Scientist: This site on a cytoplasmic protein from Salmonella mixes greasy methionines and aromatic rings with threonines and charged glutamates, largely along beta strands. How does a nanobody cover the nonpolar parts without leaving buried polar groups short of partners?

The target sequence is: MEEVNSEFTIVVESDLDKYELIDFLSQGIPDIIKVNSLYLRYENTMITIERNYDWNPKLINVNDGWLYYKYELTVFSMENTSYEYQYELANKIMNALREAGYLAESIW

The starting nanobody is: QLQLVESGGGLVQAGGSMRLSCAASRNTRYALVGWHRQAPGKQRELVAKILGRRISYADSVKGRFTISRDNTKNTVYLQMNSLKVEDTAVYYCAAHDYFEDEDYWGQGTQVTVSS

Here is the predicted structure of the unmutated complex.
């Protein structure tokens, strides 16, 4: 099993505010725990949410529109994890977001 | 706990360049680190921030300023090019520690851009 870089990003377009998005994720994805108002944890993986300064709602549907989504979720594993582990976590997050109708993309 | 020390400020002519350094007393890999500035009579404003691989800039500095990080030195840099008189301010390094939910600030370094 190969060790990987412990970080990826999920970008999200959503009309939720940052705190509502945190609540959505902690309530909608098993084993994701809200630690405080800006920080979620999944096992030894930290998930933080920040606003994208480049947000542009006019461009979210163009080619490469993900560059302009409102939120950036930075996902840090605090220990070595496999590509499979990180890919499965990314899919859990993206599936929950997309099922709720939000645009989401992962960046590795 | 976490100490931040800025350096590299000073006097520069408009159009010139300057690099600021923010040395941290410990690893800031999991922290949101940012450069802020405060001009006389104005509110402090965020200039650039870095969290992991994600970098963001205020509109007023995009294309002119570059934030970067050297984790082997626990240091975050702000490269400032094409400086304008309106960039004159005290520049502060700040870090948000998500585990403690705490903010840490440096003492600031003066940047003065003369015409």
């Amino acid at each position: 099993m190969e060790e990987v870089n412990s970080e990826f990003t999920i970008v999200v377009e959503s009309d939720l505010d940052k705190y509502e998005l945190i609540d959505f994720l902690s309530q909608g994805i098993p084993d994701i725990i809200k630690v405080n108002s800006l920080y979620l944890r999944y096992e030894n993986t930290m998930i933080t949410i920040e606003r994208n300064y480049d947000w542009n709602p006019k461009l979210i549907n163009v080619n490469d529109g993900w560059l302009y989504y409102k939120y950036e979720l930075t996902v840090f594993s605090m220990e070595n994890t496999s590509y499979e582990y990180q890919y499965e976590l990314a899919n859990k997050i993206m599936n929950a977001l997309r099922e709720a109708g939000y645009l989401a993309e992962s960046i590795w | 706990q976490l100490q931040l020390v800025e350096s590299g400020g000073g006097l520069v002519q408009a159009g010139g360049s300057m690099r600021l350094s923010c040395a941290a007393s410990r690893n800031t890999r999991y922290a949101l680190v940012g450069w802020h500035r405060q001009a006389p009579g104005k509110q402090r404003e965020l200039v650039a921030k870095i969290l992991g691989r994600r970098i963001s800039y205020a509109d007023s500095v995009k294309g002119r300023f570059t934030i970067s990080r050297d984790n082997t030195k626990n240091t975050v840099y702000l490269q400032m090019n094409s400086l304008k008189v309106e960039d004159t301010a005290v520049y502060y390094c700040a870090a948000h520690d998500y585990f403690e939910d705490e903010d840490y600030w440096g003492q600031g370094t003066q940047v003065t851009v003369s015409s």

Colleague: We can compare each mutant with the running best, beginning with that nanobody. The structures and outcomes all express what a predictive model makes of the interface, and none is a laboratory measurement. Residues are numbered sequentially along each chain, without an antibody numbering scheme.

Scientist: What happens with tyrosine in place of the binder's Arg53, in CDR2?

Colleague: Computed binding goes down sharply. Arg53 lies against the target's Glu7, with hydrogen bonds involving the backbone of each residue, whereas the mutant has no reliable bound pose. A flexible, positive side chain probably suits this acidic spot better than a neutral ring.

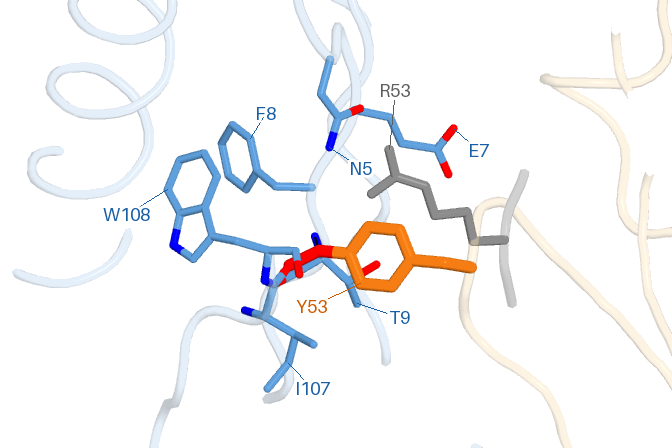
Tyrosine (orange) in place of the binder's Arg53 (gray), with target residues including Asn5, Glu7 and Trp108 in blue. Dashes in these pictures mark polar contacts in a single prediction; some don't hold up in repeat predictions, and the text doesn't count them.

Scientist: And histidine in place of Leu51, in the same loop?

Colleague: That is predicted to strengthen binding, and it becomes the running best. Leucine rests on the target's Thr74 and Phe76; histidine keeps both and also reaches Thr48, although the binder's Tyr98 loses contact with target Tyr39. A polar ring plausibly fits a patch where hydroxyls sit beside an aromatic group.

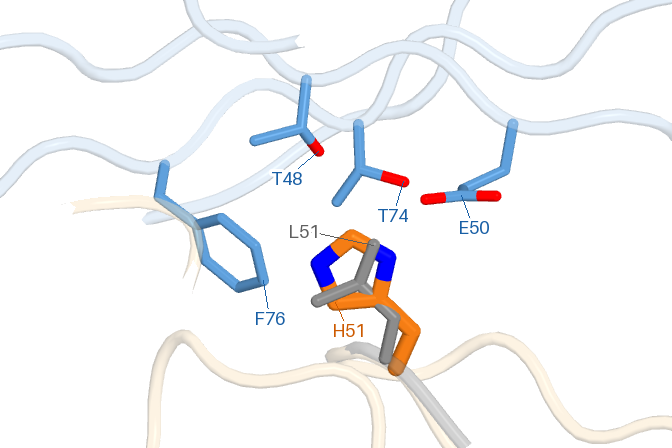
Histidine in place of Leu51, with target Thr48, Glu50, Thr74 and Phe76.

Scientist: What about histidine in place of Tyr30, in CDR1?

Colleague: It is predicted to be very damaging. Either ring sits against the target's Met46, Phe76 and Met78. Elsewhere, binder His51 gains a hydrogen bond to target Thr48, while binder Asp101 loses one to target Ser37. Those contacts hardly explain so large a drop, but a smaller, more polar ring may cover this hydrophobic patch poorly.

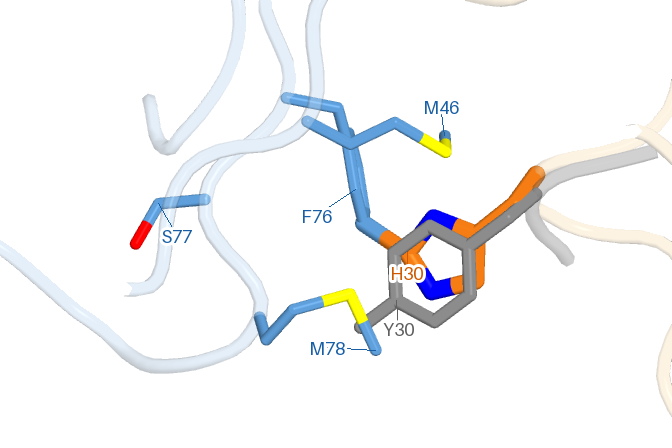
Histidine in place of Tyr30, with target Met46, Phe76, Ser77 and Met78.

Scientist: How does glutamine in place of Tyr98, in CDR3, fare?

Colleague: It comes out far behind in the prediction. Tyr98 lies across the target's Leu38, Met46, Thr48 and Glu50, hydrogen bonding to Glu50 and, through its backbone, to Asn36. The glutamine mutant cannot be placed with confidence. An amide can form hydrogen bonds too, so the broad ring is probably what it lacks.

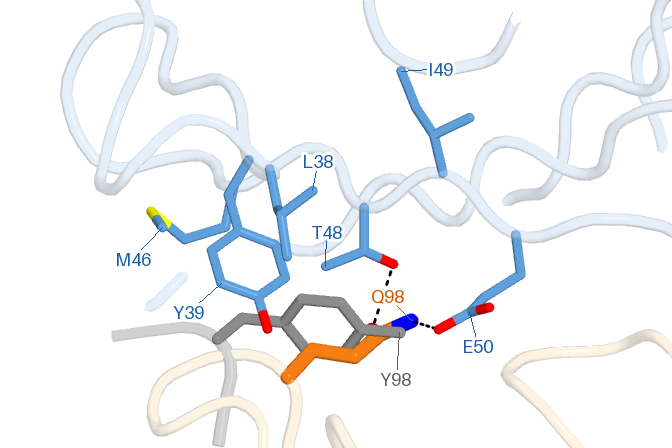
Glutamine in place of Tyr98, with target residues including Leu38, Met46, Thr48 and Glu50.

Scientist: Suppose a mutant combines methionine in place of Leu32 in CDR1 with proline in place of Lys49, isoleucine in place of His51 and leucine in place of Arg53 in CDR2.

Colleague: The set is predicted to weaken binding greatly, and no dependable pose emerges. In the running best, Leu32 touches target Glu50, Lys49 hydrogen bonds to the backbone of target Arg51, His51 covers the threonine patch, and Arg53 forms a salt bridge with target Glu7. Removing so much polar character may be costly, but no single mutation can be blamed.

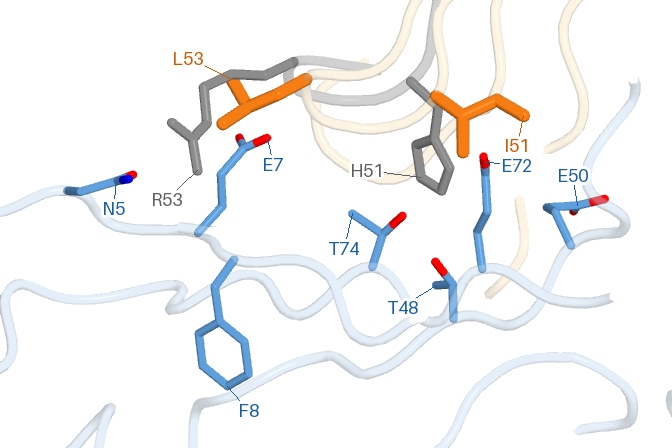
Leucine in place of Arg53 and isoleucine in place of His51, laid onto the earlier design's pose, with target residues including Glu7, Thr48 and Thr74.

Scientist: What does asparagine in place of Tyr30 do?

Colleague: Computed binding goes down steeply. Where tyrosine spans the target's Met46, Phe76 and Met78, this mutant has no trustworthy placement. A short polar amide seems a poor match for those greasy side chains.

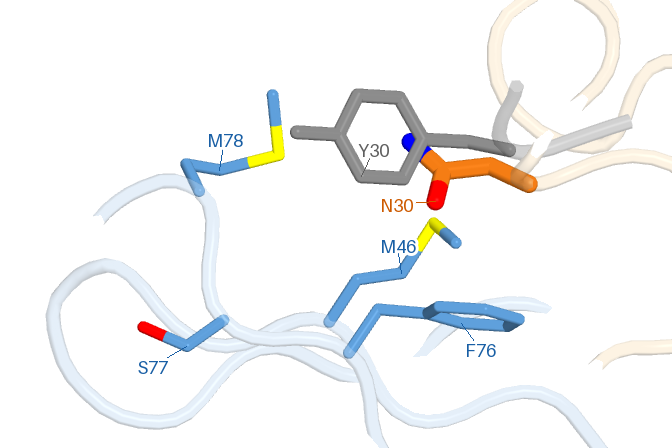
Asparagine in place of Tyr30, with target Met46, Phe76, Ser77 and Met78.

Scientist: And lysine in place of Tyr30?

Colleague: That too is predicted to be severely damaging, and the bound arrangement is uncertain. Lysine has a long hydrocarbon stem, but it would bring a charge to the nonpolar patch and offers no flat face, which may explain the result.

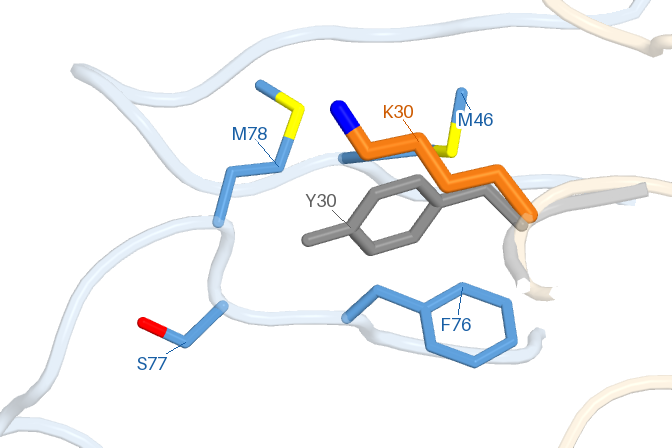
Lysine in place of Tyr30, laid onto the earlier design's pose, with target Met46, Phe76, Ser77 and Met78.

Scientist: In CDR2, what about isoleucine in place of Arg54?

Colleague: It comes out behind in the prediction. Arginine forms a salt bridge with the target's Glu72, while isoleucine only rests against Thr9 and Glu72. Elsewhere, binder Arg29 gains a salt bridge to target Glu7, His51 a hydrogen bond to target Thr48, and Arg53 contact with target Trp108. The lost charge pair appears to outweigh these gains.

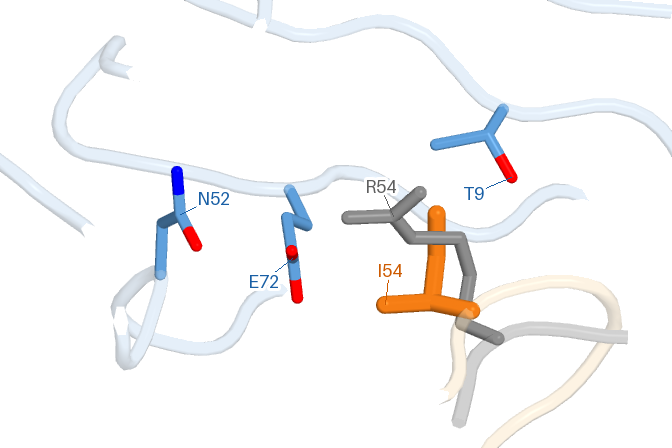
Isoleucine in place of Arg54, with target Thr9, Asn52 and Glu72.

Scientist: Take isoleucine in place of Thr28 in CDR1, together with leucine in place of His51, leucine in place of Gly52 and tyrosine in place of Ser56 in CDR2.

Colleague: Together they are predicted to weaken binding drastically. Beforehand, Thr28 has no steady partner, Gly52 grazes target Glu7 and Phe76, and Ser56 brushes target Tyr53; afterwards, no pose is convincing. Leucine is already the less favored choice at binder position 51, and added bulk at 52 or 56 might crowd the interface, but the effects cannot be separated.

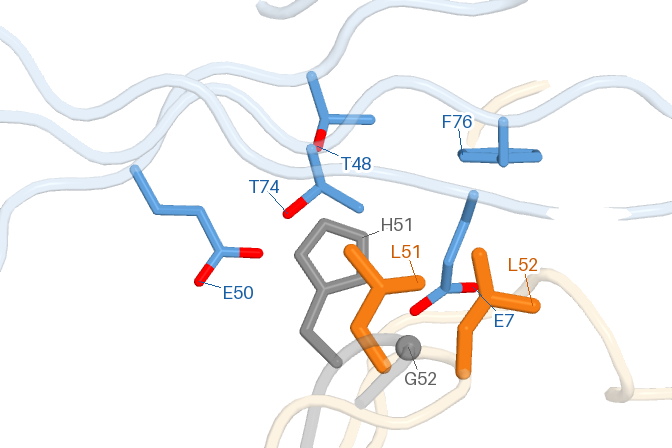
Leucines in place of His51 and Gly52, with target residues including Glu7, Thr48, Thr74 and Phe76.

Scientist: How about asparagine in place of Tyr30, leucines in place of His51 and Gly52, and phenylalanine in place of Tyr98, across all three loops?

Colleague: This mutant comes out far behind in the prediction, with no well-defined pose. Phenylalanine lacks the hydroxyl that Tyr98 offers target Glu50. However, the asparagine mutation is very damaging by itself, so this says little about what that hydroxyl is worth.

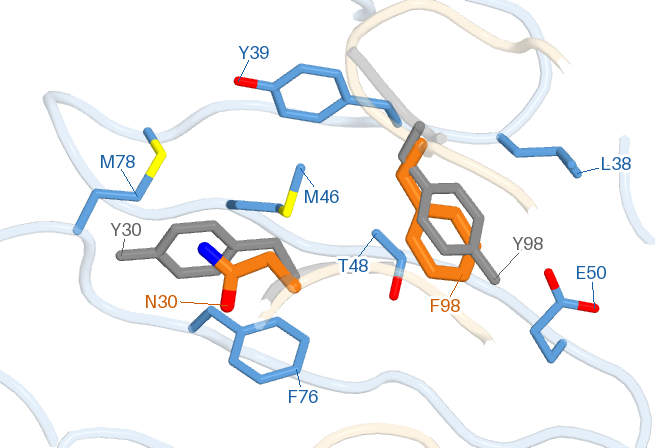
Phenylalanine in place of Tyr98 and asparagine in place of Tyr30, laid onto the earlier design's pose, with target residues including Met46, Glu50 and Phe76.

Scientist: What follows from tyrosine in place of Phe99, in CDR3?

Colleague: Computed binding goes down. Phenylalanine nestles against the target's Tyr39, Met46 and Met78, whereas tyrosine keeps only Tyr39, though binder His51 gains a hydrogen bond to target Thr48. The added hydroxyl may shift the ring away from the methionines.

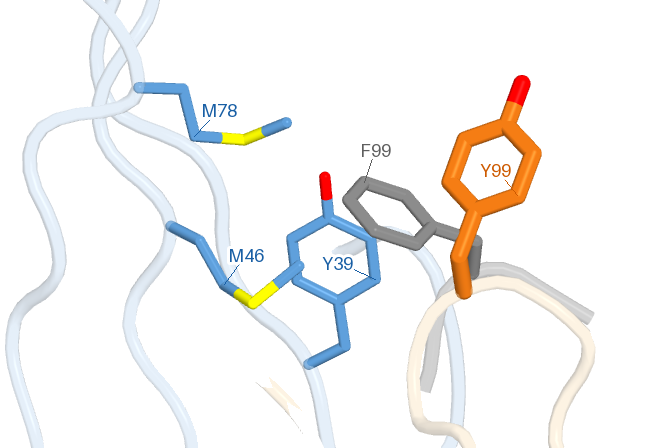
Tyrosine in place of Phe99, with target Tyr39, Met46 and Met78.

Scientist: And phenylalanine in place of Tyr30?

Colleague: It is predicted to be damaging, though less so than histidine, asparagine or lysine. The ring still meets the target's Met46, Phe76 and Met78, and binder His51 again gains its hydrogen bond. A large aromatic ring seems to supply much of what this position needs; the contacts leave the preference for the hydroxyl unexplained.

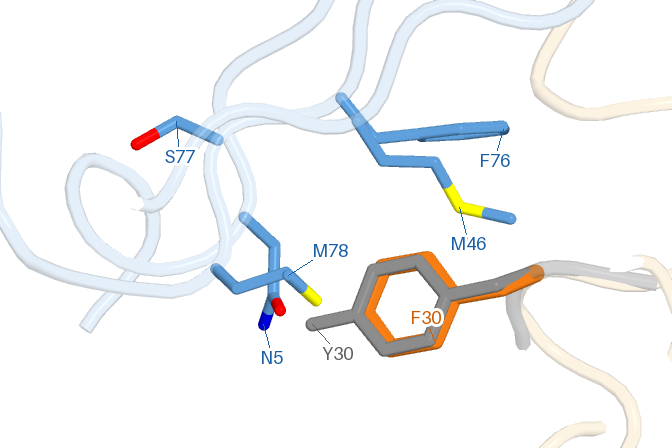
Phenylalanine in place of Tyr30, with target residues including Asn5, Met46, Phe76 and Met78.

Scientist: Next door in CDR1, what about isoleucine in place of Arg29?

Colleague: That is predicted to be tolerated, with essentially no change, so the running best keeps arginine. Arg29 only skims the target's Phe76 and Ser77, and isoleucine just skims Phe76. Such light contact probably leaves little to gain or lose.

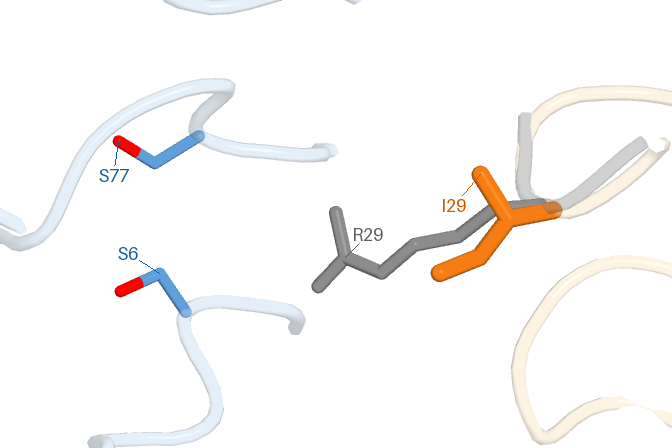
Isoleucine in place of Arg29, with target Ser6 and Ser77.

Scientist: How does tyrosine in place of Leu32, also in CDR1, fare?

Colleague: Computed binding goes up, and Tyr32 joins His51 in the running best. Both leucine and tyrosine lie against target Glu50. The new contacts are elsewhere: binder His51 hydrogen bonds to target Thr48, and binder Ser56 to target Asp54. The larger ring may help seat CDR2, though the His51 bond also appears in losing mutants and is no sign of improvement by itself.

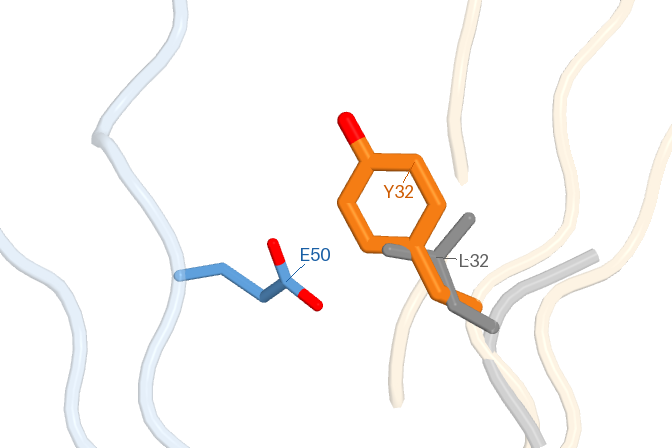
Tyrosine in place of Leu32, with target Glu50.

Scientist: Suppose a mutant combines isoleucine in place of Thr28 in CDR1, arginine in place of Lys49 and alanine in place of Ile55 in CDR2, and asparagine in place of Asp101 in CDR3.

Colleague: The combination is predicted to be advantageous, and all four mutations carry forward. Binder positions 28 and 55 have no lasting target contact before or after. Arg49 keeps the salt bridge that Lys49 now makes with target Glu72, and Asn101, like aspartate, touches target Asn36 and hydrogen bonds to target Ser37. Binder His51 adds packing against target Thr48. Shedding a negative charge may help against an acidic target, but the contacts single out none of the four.

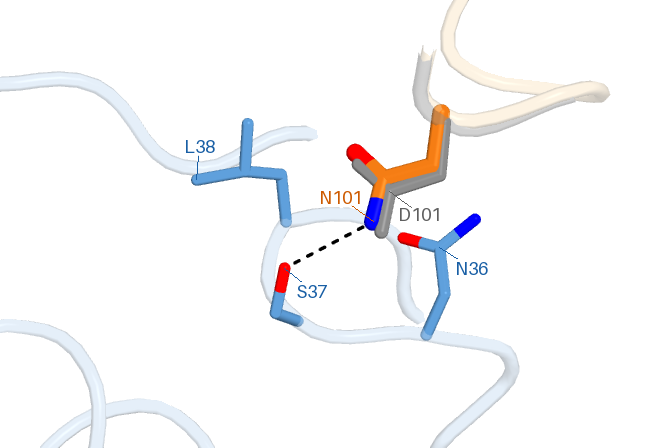
Asparagine in place of Asp101, with target Asn36, Ser37 and Leu38.

Scientist: What happens with threonine in place of His51?

Colleague: It is predicted to weaken binding considerably. Histidine contacts the target's Thr48, Thr74 and Phe76 and hydrogen bonds to Thr48; threonine reaches only Thr74. Binder Ser56 and Asn101 also lose their hydrogen bonds, although Arg49 gains one to the backbone of target Arg51. Polarity without reach seems insufficient here.

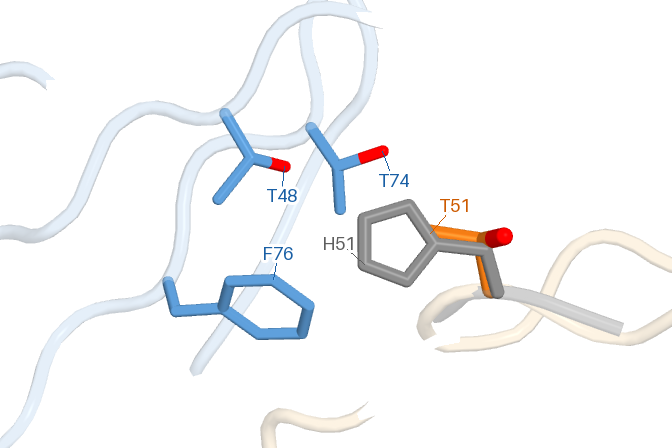
Threonine in place of His51, with target Thr48, Thr74 and Phe76.

Scientist: And arginine in place of Phe99?

Colleague: That comes out far behind in the prediction. Phenylalanine's fit against target Tyr39, Met46 and Met78 gives way to an unresolved pose. Together with the tyrosine result, this suggests that the spot disfavors added polarity, and a positive charge especially.

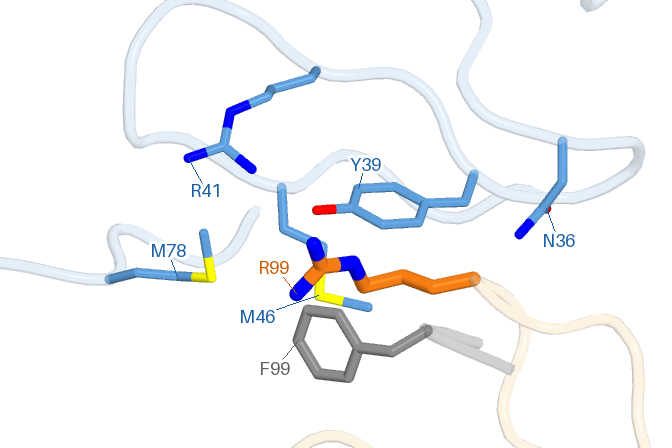
Arginine in place of Phe99, laid onto the earlier design's pose, with target residues including Tyr39, Arg41, Met46 and Met78.

Scientist: Which design ranks highest overall?

Colleague: It is the one carrying Ile28, Tyr32, Arg49, His51, Ala55 and Asn101. Its computed binding is far above that of the start, and its interface is predicted with confidence.

Its sequence is: QLQLVESGGGLVQAGGSMRLSCAASRNIRYAYVGWHRQAPGKQRELVARIHGRRASYADSVKGRFTISRDNTKNTVYLQMNSLKVEDTAVYYCAAHDYFENEDYWGQGTQVTVSS

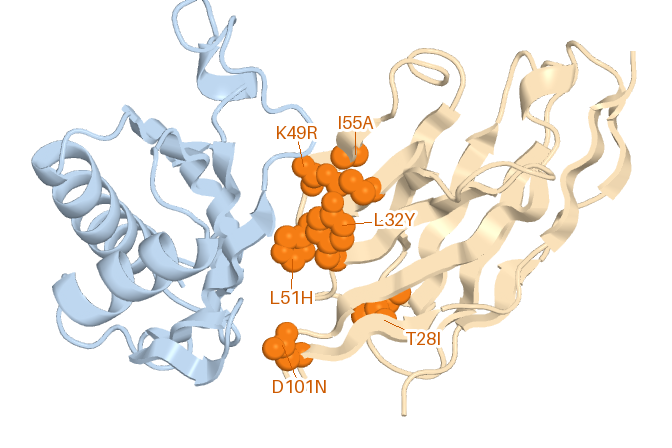
The whole final complex, with the target pale blue, the binder pale orange and side chains that differ from the start as orange spheres.

Scientist: So what does this target want from a binder?

Colleague: The predictions favor aromatic rings around the target's Met46: the binder's Tyr30 toward target Phe76 and Met78, Phe99 toward target Tyr39, and Tyr98 reaching target Glu50. They prefer histidine to leucine or threonine at binder position 51, over the target's threonines, and tyrosine to leucine at 32. Around that core they favor positive side chains facing glutamates, with Arg53 at target Glu7 and Arg54, accompanied by Arg49, at target Glu72. Binder Arg29 also pairs with Glu7 in the final design, though its position accepts isoleucine in an earlier one.

The predictions argue against smaller polar or charged replacements for the core rings, and against neutral replacements for Arg53 or Arg54. Even tyrosine and phenylalanine are not interchangeable: the hydroxyl is favored at binder position 30 and disfavored at 99.